Nanobody design against the PARCEL domain protein of Mycoplasma leachii

This site on the Mycoplasma leachii PARCEL domain protein mixes aromatic and aliphatic side chains with polar residues and loop backbone. A binder has to cover the greasy parts without leaving polar groups buried and unpaired. Here the binder is a 118-residue nanobody. All structures and binding changes below come from computational prediction, and none has been measured.

Target sequence: MFSKTKLFNGDITKWNISNVTSMRQMFQGAKGFKRSLSSWKPIKVTHAKDFRKDAESNIPKENLPKFSEEILKTL

Starting nanobody: QVQLVESGGGLVQAGGSLRLSCAASGSSYSFNAMGWYRQAPGKQRDFLAVIFRNGFTLYADSVKGRFTISRDNAKNTAYLQMNSLKVEDTAVYYCAAITFRTSLFEYWGQGTQVTVSS

Predicted starting complex, target first:
Amino acid sequence: MFSKTKLFNGDITKWNISNVTSMRQMFQGAKGFKRSLSSWKPIKVTHAKDFRKDAESNIPKENLPKFSEEILKTL
Amino acid sequence: QVQLVESGGGLVQAGGSLRLSCAASGSSYSFNAMGWYRQAPGKQRDFLAVIFRNGFTLYADSVKGRFTISRDNAKNTAYLQMNSLKVEDTAVYYCAAITFRTSLFEYWGQGTQVTVSS
Repeated sequence: MFSKTKLFNGDITKWNISNVTSMRQMFQGAKGFKRSLSSWKPIKVTHAKDFRKDAESNIPKENLPKFSEEILKTL
Repeated sequence: QVQLVESGGGLVQAGGSLRLSCAASGSSYSFNAMGWYRQAPGKQRDFLAVIFRNGFTLYADSVKGRFTISRDNAKNTAYLQMNSLKVEDTAVYYCAAITFRTSLFEYWGQGTQVTVSS
């Protein structure tokens, strides 16, 4: 029962990522990931290349963290 | 068949340190994330730390500054360095791993006991 901790499957969206500076390749190849990350507001991220590489259809734009337009161009 | 095995637990005096290891077998690929949780008797399992394949880490506030998670992707192994241990850190410590490759799978170890004595 508790093998399905909300922190991996249900609660990752509640993690405090405000001090993260790089999300490079964080969900690369994550074809099984179906949660929205739109609650993430990565105000300090400067590098996010390949964030969702090989998983673009699984993590559509509306499910991405709220990246700046500049960072979005680099994905 | 994926198996996670924790090691490095035991008895330690308050103020001491322990290093936990979590070795994965039965997987030919790096997990997207590996993490550590703990459960004290009669309490819910609490999140401690997670590390992603790219090196990104997060910590629970209760252990930030005292615990450090790391991983060796080539060995599919995660580590938890625990410093400045307190009696309230006494718990069973569980390793977890997650993959998102084809679908979301979570794997858990059987746990290792950490007991901190005053």

Numbering is sequential along each chain rather than following an antibody scheme. In the starting model, nanobody Ala33, Tyr37, Val50, Ala96 and Ile98 surround target Phe8. Nanobody Phe47, Val50, Phe52 and Leu58 meet target Trp15, and Phe100 lies along the target loop from Phe27 to Phe33. Each mutant is built on and compared with the working design, the best one so far.

1. G35D replaces a CDR1 glycine that only grazes target Phe8. The mutant ranks worse and is dropped. No reliable pose emerges, so the cause is uncertain, but a carboxylate beside a buried aromatic ring would probably be costly.

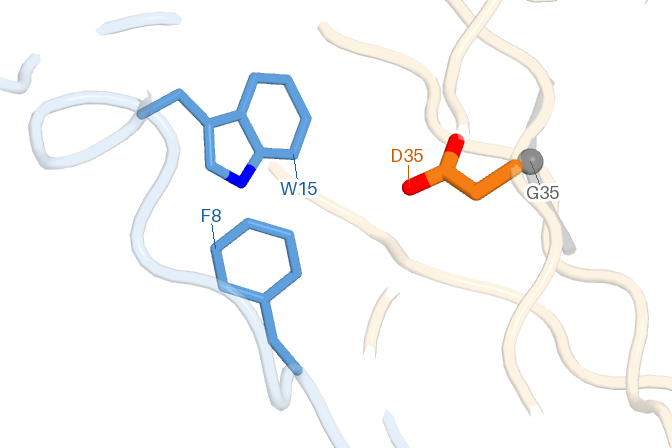
G35D near target Phe8 and Trp15, with the old side chain gray, the new one orange and target residues blue. The close-ups each come from a single predicted structure, whose polar contacts are dashed; the description keeps to bonds found in a majority of the models.

2. R53L, F56A and F100W come together. In CDR2, Arg53 has no consistent contact and Phe56 rests on target Val20 and Met26. In CDR3, Phe100 touches target Phe27, Ala30 and Phe33 and pairs its backbone with Lys31 and Gly32. The predicted gain is large, and this becomes the working design. Leu53 also finds no consistent partner, and Ala56 hardly reaches the target. Trp100 keeps the loop contacts and adds packing on target Ile12 and Gly32, while nanobody Arg101 gains a backbone hydrogen bond to Lys31. The larger ring may fill this surface better, though no swap can be credited alone.

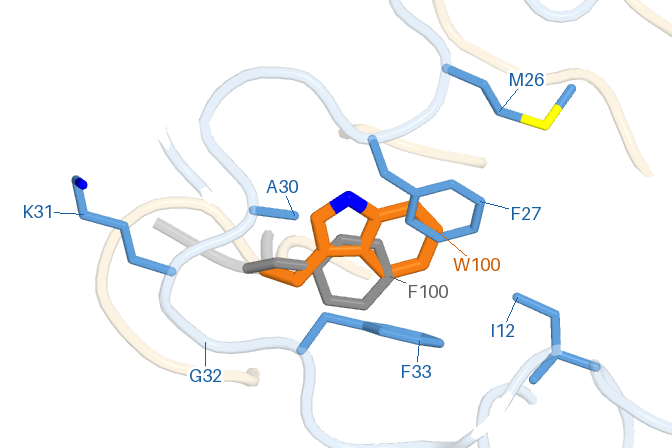
F100W with target Ile12, Phe27, Ala30, Lys31, Gly32 and Phe33.

3. E106D shortens a CDR3 glutamate that lies against target Leu7 and Phe8 and hydrogen-bonds to the backbone of Phe8 and Asn9. The modelled interaction gets weaker, so Glu106 stays. Aspartate keeps the Phe8 packing and Asn9 bond but loses the rest, and nanobody Tyr37 loses a hydrogen bond to target Asp11. The shorter reach may matter in this pose.

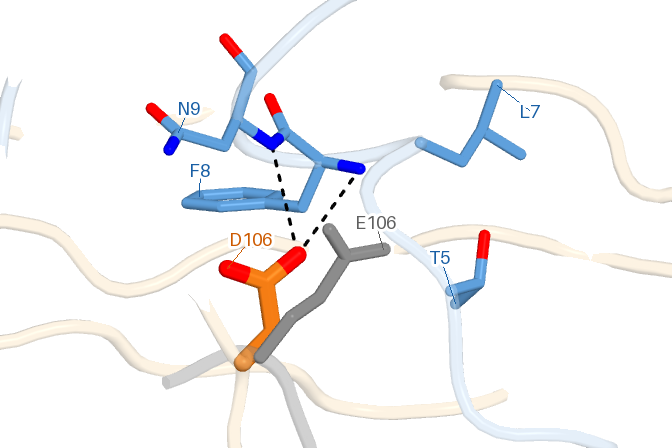
E106D beside target Thr5, Leu7, Phe8 and Asn9.

4. E106I puts a branched hydrocarbon in place of the same glutamate, with its contacts to target Leu7, Phe8 and Asn9. The ranking is essentially unchanged, and the swap is not kept. Ile106 only brushes target Ser3, Lys4 and Thr5, while nanobody Ile98 picks up Trp15. New packing may offset the lost hydrogen bonds, but the contacts do not settle why this fares better than aspartate.

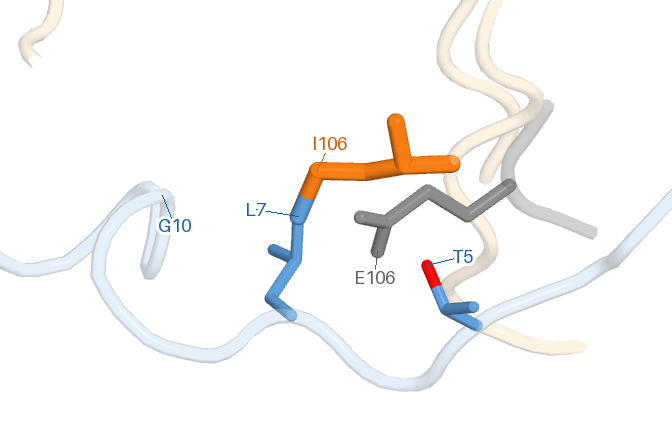
E106I near target Thr5, Leu7 and Gly10, with the old binder laid onto the new pose.

5. F52L removes the CDR2 ring that sits against target Trp15 and Met26. A large predicted loss follows, and Phe52 is retained. Leucine touches the same residues, but the pose shifts and nanobody Tyr37 and Val50 come off target Phe8. A flat aromatic face probably seats the nanobody here in a way leucine cannot.

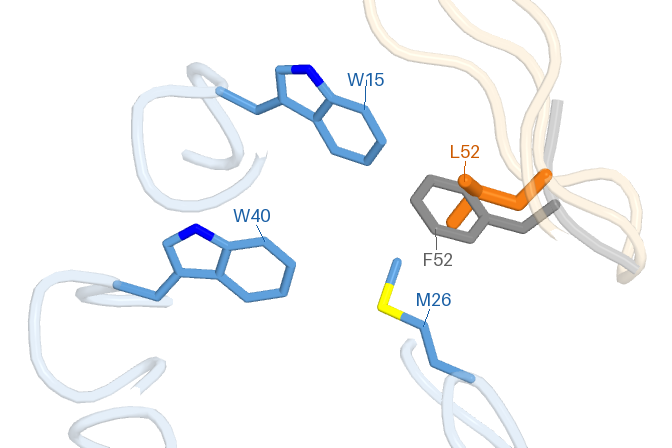
F52L with target Trp15, Met26 and Trp40.

6. S103T adds a methyl group to a CDR3 serine in faint contact with target Gly32. This mutant ranks far worse and is discarded. Threonine is just as peripheral, yet nanobody Ala96 leaves target Phe8, and Ile98 and Leu104 leave Asn9. The local contact explains little, although branching next to the backbone may reshape CDR3.

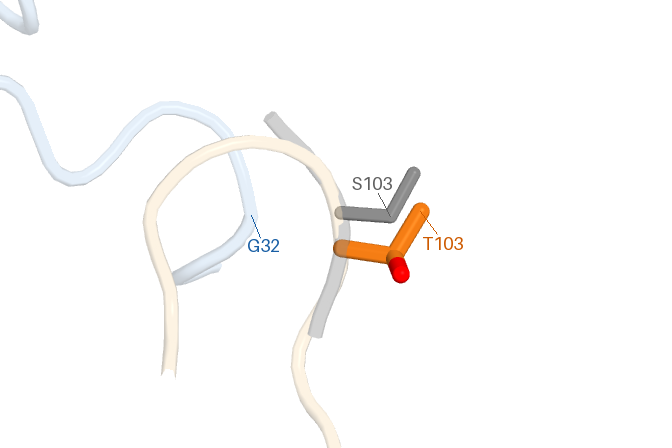
S103T beside target Gly32.

7. A33I enlarges a CDR1 alanine that touches target Phe8. The swap is expected to enhance affinity and joins the working design. Ile33 reaches both Phe8 and Trp15, probably filling hydrophobic space between them. Nanobody Phe52 gains target Phe27, while Trp100 trades its Ile12 contact and backbone pairing for packing on Gly29 and a hydrogen bond to the Gln28 backbone.

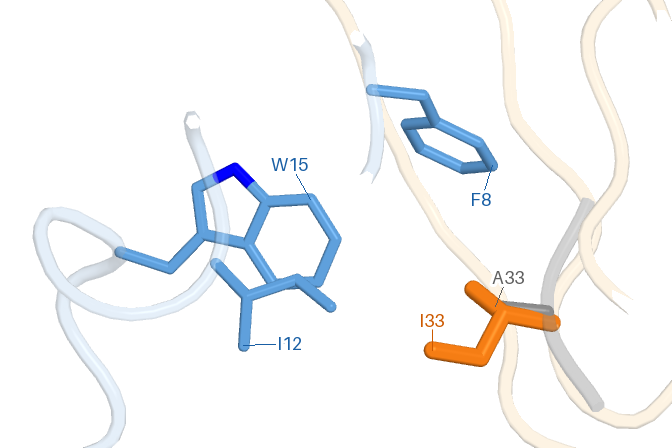
A33I among target Phe8, Ile12 and Trp15.

8. E106I is tried again with Ile33 present, where Glu106 touches target Phe8 and bonds to the backbone of Phe8 and Asn9. The result is a predicted loss, and the glutamate remains. Ile106 settles on target Leu7, the pose moves, and nanobody Ile33 loses Phe8. The swap may now cost something because it disturbs packing that the earlier design did not have.

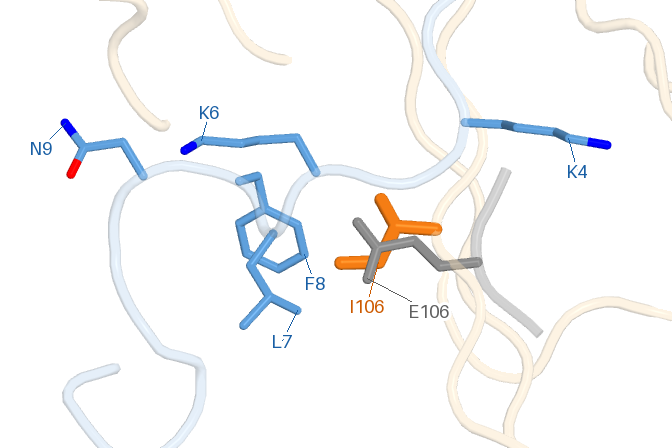
E106I with target Lys4, Lys6, Leu7, Phe8 and Asn9.

9. N54G removes a CDR2 side chain that hydrogen-bonds to the backbone of target Ser22 and Arg24. The modelled interaction gets stronger, and Gly54 is carried forward. Glycine merely skims target Arg24 and Gln25, but the nanobody repositions. Its Asn32 bonds to the Gln28 backbone, Tyr37 switches from Asp11 to the Phe8 backbone, and Trp100 regains Ile12. Glycine's small size or backbone freedom may allow a fit worth more than the asparagine's bonds.

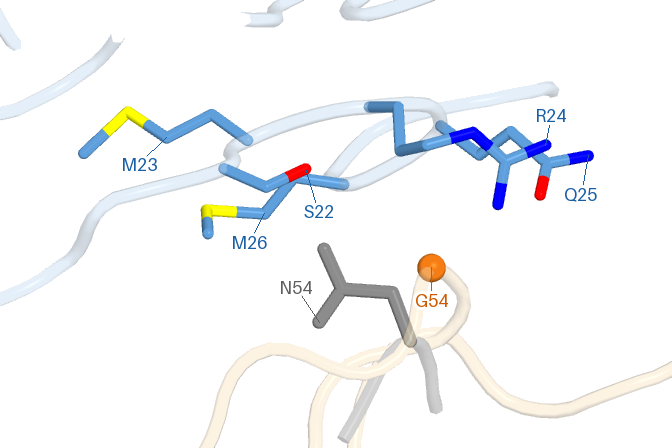
N54G beside target Ser22, Arg24, Gln25 and Met26.

10. G54F places a ring where that glycine skims target Arg24 and Gln25. It ranks worse, leaving Gly54 in place. Phe54 lies against target Gln25 and Gln28, but the newly acquired hydrogen bonds of nanobody Asn32 and Tyr37 disappear. Like asparagine, phenylalanine seems to hinder the fit that glycine permits.

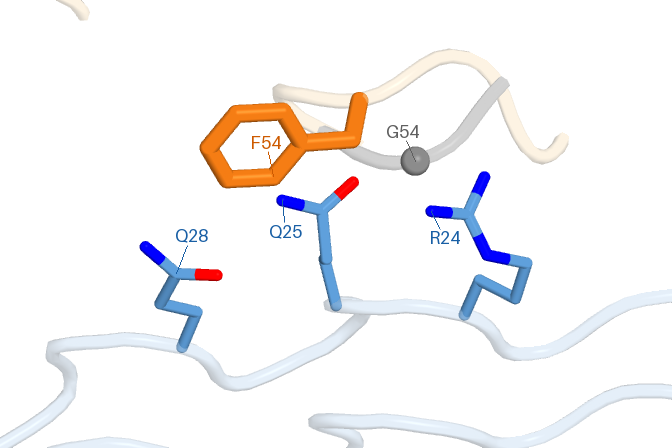
G54F with target Arg24, Gln25 and Gln28.

11. L58A trims a CDR2 leucine resting on target Trp15. This is expected to reduce affinity and is not adopted. In a shifted pose, Ala58 touches Trp15 and Ile17, while nanobody Asn32 loses its bond to Gln28 and Trp100 leaves Ile12. Leucine's bulk may hold the nanobody at a suitable angle over Trp15.

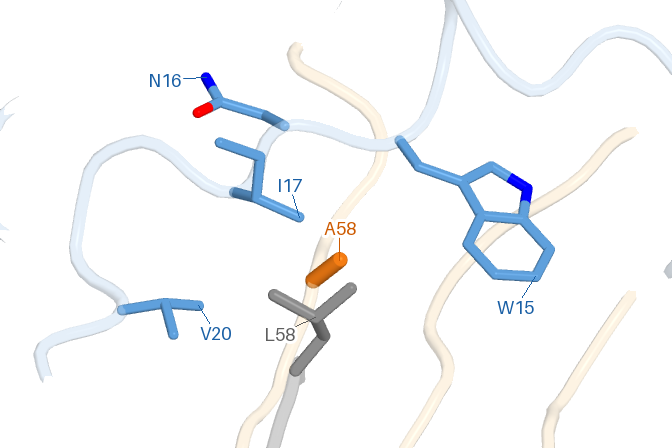
L58A near target Trp15, Asn16, Ile17 and Val20.

12. F52I puts a different aliphatic side chain in place of the ring contacting target Trp15 and Met26. The modelled interaction gets much weaker, so Phe52 stays. Isoleucine touches target Met23 and Met26 but misses Trp15, and new contacts from nanobody Leu53 to Gln25 and Gln28 do not compensate. Together with F52L, this suggests that hydrophobicity is insufficient without the ring's size and shape.

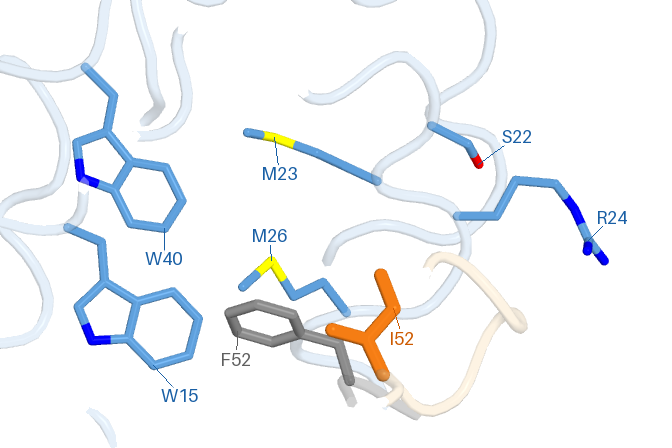
F52I with target Trp15, Met23, Met26 and Trp40.

13. E106D returns in the current pose, where Glu106 touches target Leu7 and bonds to its backbone. The mutant ranks about level, and the working design is unchanged. Asp106 only grazes target Phe8, and nanobody Ile98 loses Leu7. The glutamate's reach apparently matters less here than in mutant 3.

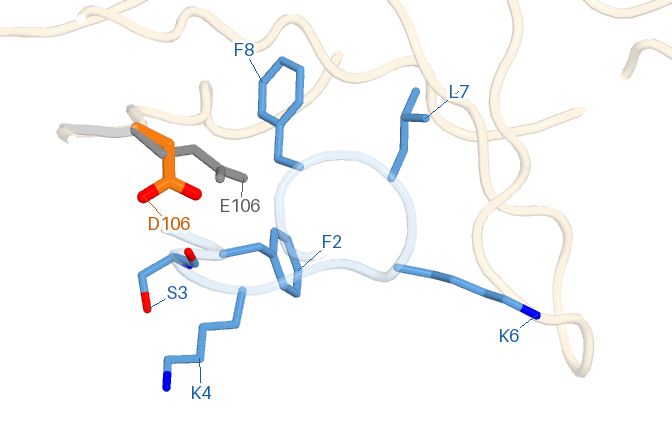
E106D beside target Lys4, Lys6, Leu7 and Phe8.

14. L53S, G54N and E106D are combined. Leu53 lightly touches target Gln25, Met26 and Gln28, Gly54 skims Arg24 and Gln25, and Glu106 holds Leu7. The predicted loss is large, and none is kept. Ser53 has no lasting contact, Asn54 bonds to the target's Arg24 backbone, and Asp106 bonds to that of Phe8 and Asn9. The pose shifts, costing the nanobody's Asn32 bond to Gln28. Since E106D alone is neutral, the CDR2 swaps or the combination are the likelier cause.

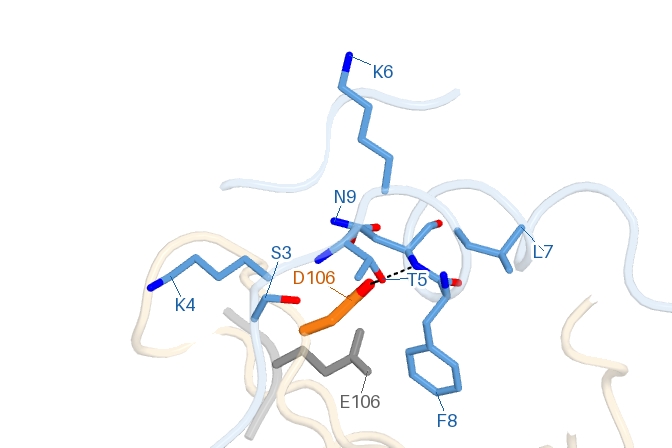
E106D with target Lys6, Leu7, Phe8 and Asn9.

15. S103Y, L104F and E106Q all alter CDR3. Ser103 brushes target Gly32, Leu104 has no consistent partner, and Glu106 holds Leu7. The mutant ranks far worse and is set aside. It docks differently, with Tyr103 hydrogen-bonding to the backbone of target Ile12 and Lys34 and lying against Phe33 and Arg35. Phe104 meets target Gly10, and Gln106 has no stable contact. The added bulk may not fit the earlier pose, but the swaps cannot be separated.

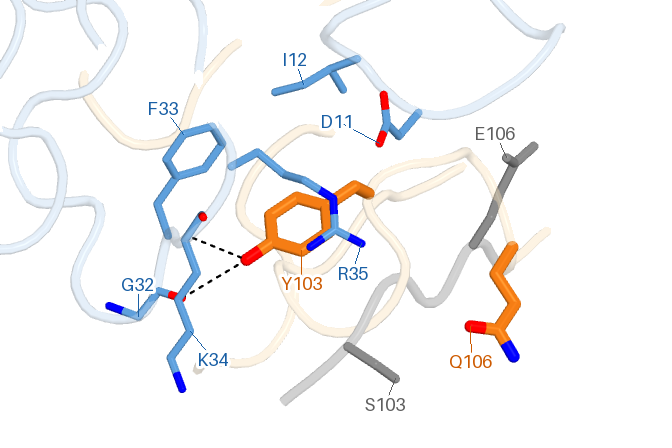
S103Y and E106Q with target Ile12, Gly32, Phe33, Lys34 and Arg35, the old binder laid onto the new pose.

16. E106L removes the charge from the residue that touches and bonds to target Leu7. Predicted affinity holds roughly steady, and Glu106 is kept. Leu106 lies against target Phe8, while nanobody Tyr37 loses its bond to the Phe8 backbone and Ile98 leaves Leu7. This pose seems not to need an acid at 106.

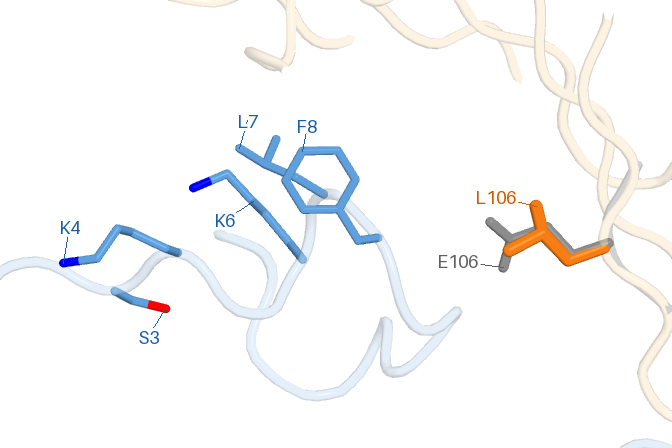
E106L near target Lys4, Lys6, Leu7 and Phe8.

17. L53S, R101G and E106D are made together. Leu53 grazes target Gln25, Met26 and Gln28, Arg101 grazes Gly29, Lys31 and Gly32, and Glu106 holds Leu7. The modelled interaction weakens sharply, and the mutant is dropped. Ser53 has no lasting contact, Gly101 pairs with the backbone of target Lys31 and Gly32, and Asp106 bonds to that of Phe8 and Asn9. The pose moves and nanobody Trp100 loses Ile12. L53S also appears in mutant 14, which makes it a suspect, but it is never tested alone.

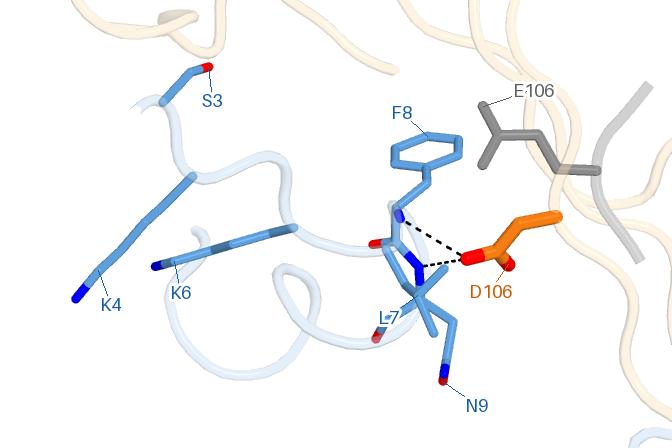
E106D beside target Leu7, Phe8 and Asn9.

18. A56R puts a long, charged side chain where alanine lightly touches target Val20, Ser22 and Met26. It is expected to reduce affinity greatly, so Ala56 remains. Arginine bonds to the Ser22 backbone and lies on Met26, but the pose shifts, and nanobody Asn32, Tyr37 and Trp100 lose contacts with Gln28, Phe8 and Ile12, respectively. Its bulk or charge probably displaces CDR2 from this partly hydrophobic patch.

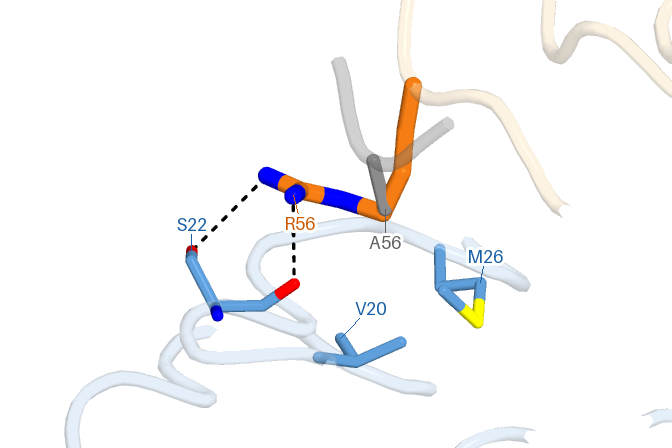
A56R with target Val20, Ser22 and Met26.

The best design overall is mutant 9, which carries A33I, R53L, N54G, F56A and F100W. It ranks far better than the starting nanobody, and its interface is predicted with confidence.

Final nanobody: QVQLVESGGGLVQAGGSLRLSCAASGSSYSFNIMGWYRQAPGKQRDFLAVIFLGGATLYADSVKGRFTISRDNAKNTAYLQMNSLKVEDTAVYYCAAITWRTSLFEYWGQGTQVTVSS

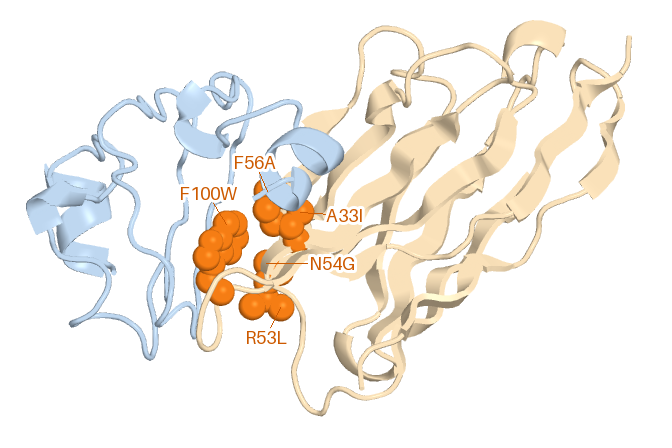
The final complex, with the target pale blue, the binder pale orange and side chains that differ from the start as orange spheres.

The predictions favor a binder that covers target Leu7, Phe8 and Trp15 with close-fitting hydrophobic side chains. Nanobody Ile33 and Val50 span Phe8 and Trp15, Leu58 supports Trp15, and Tyr37, Ala96, Ile98 and Trp108 gather around Leu7. Phe52 against Trp15 and Met26 is strongly preferred over leucine or isoleucine. Trp100 covers target Ile12 and the Phe27 to Phe33 loop, although its advantage is only seen alongside other swaps. The final hydrogen bonds all go to the target's backbone, from nanobody Asn32, Tyr37, Trp100 and Glu106.

Around this core, the models favor small residues: glycine at 35 and 54, alanine over arginine at 56, and serine over threonine at 103. Position 106 tolerates aspartate or leucine in the final design, though nothing tried beats glutamate. The changes to avoid are an acid at 35, the loss of the ring at 52 or of leucine's bulk at 58, and large side chains at 54 or 56 that gain a local contact while disturbing the rest of the modelled interface.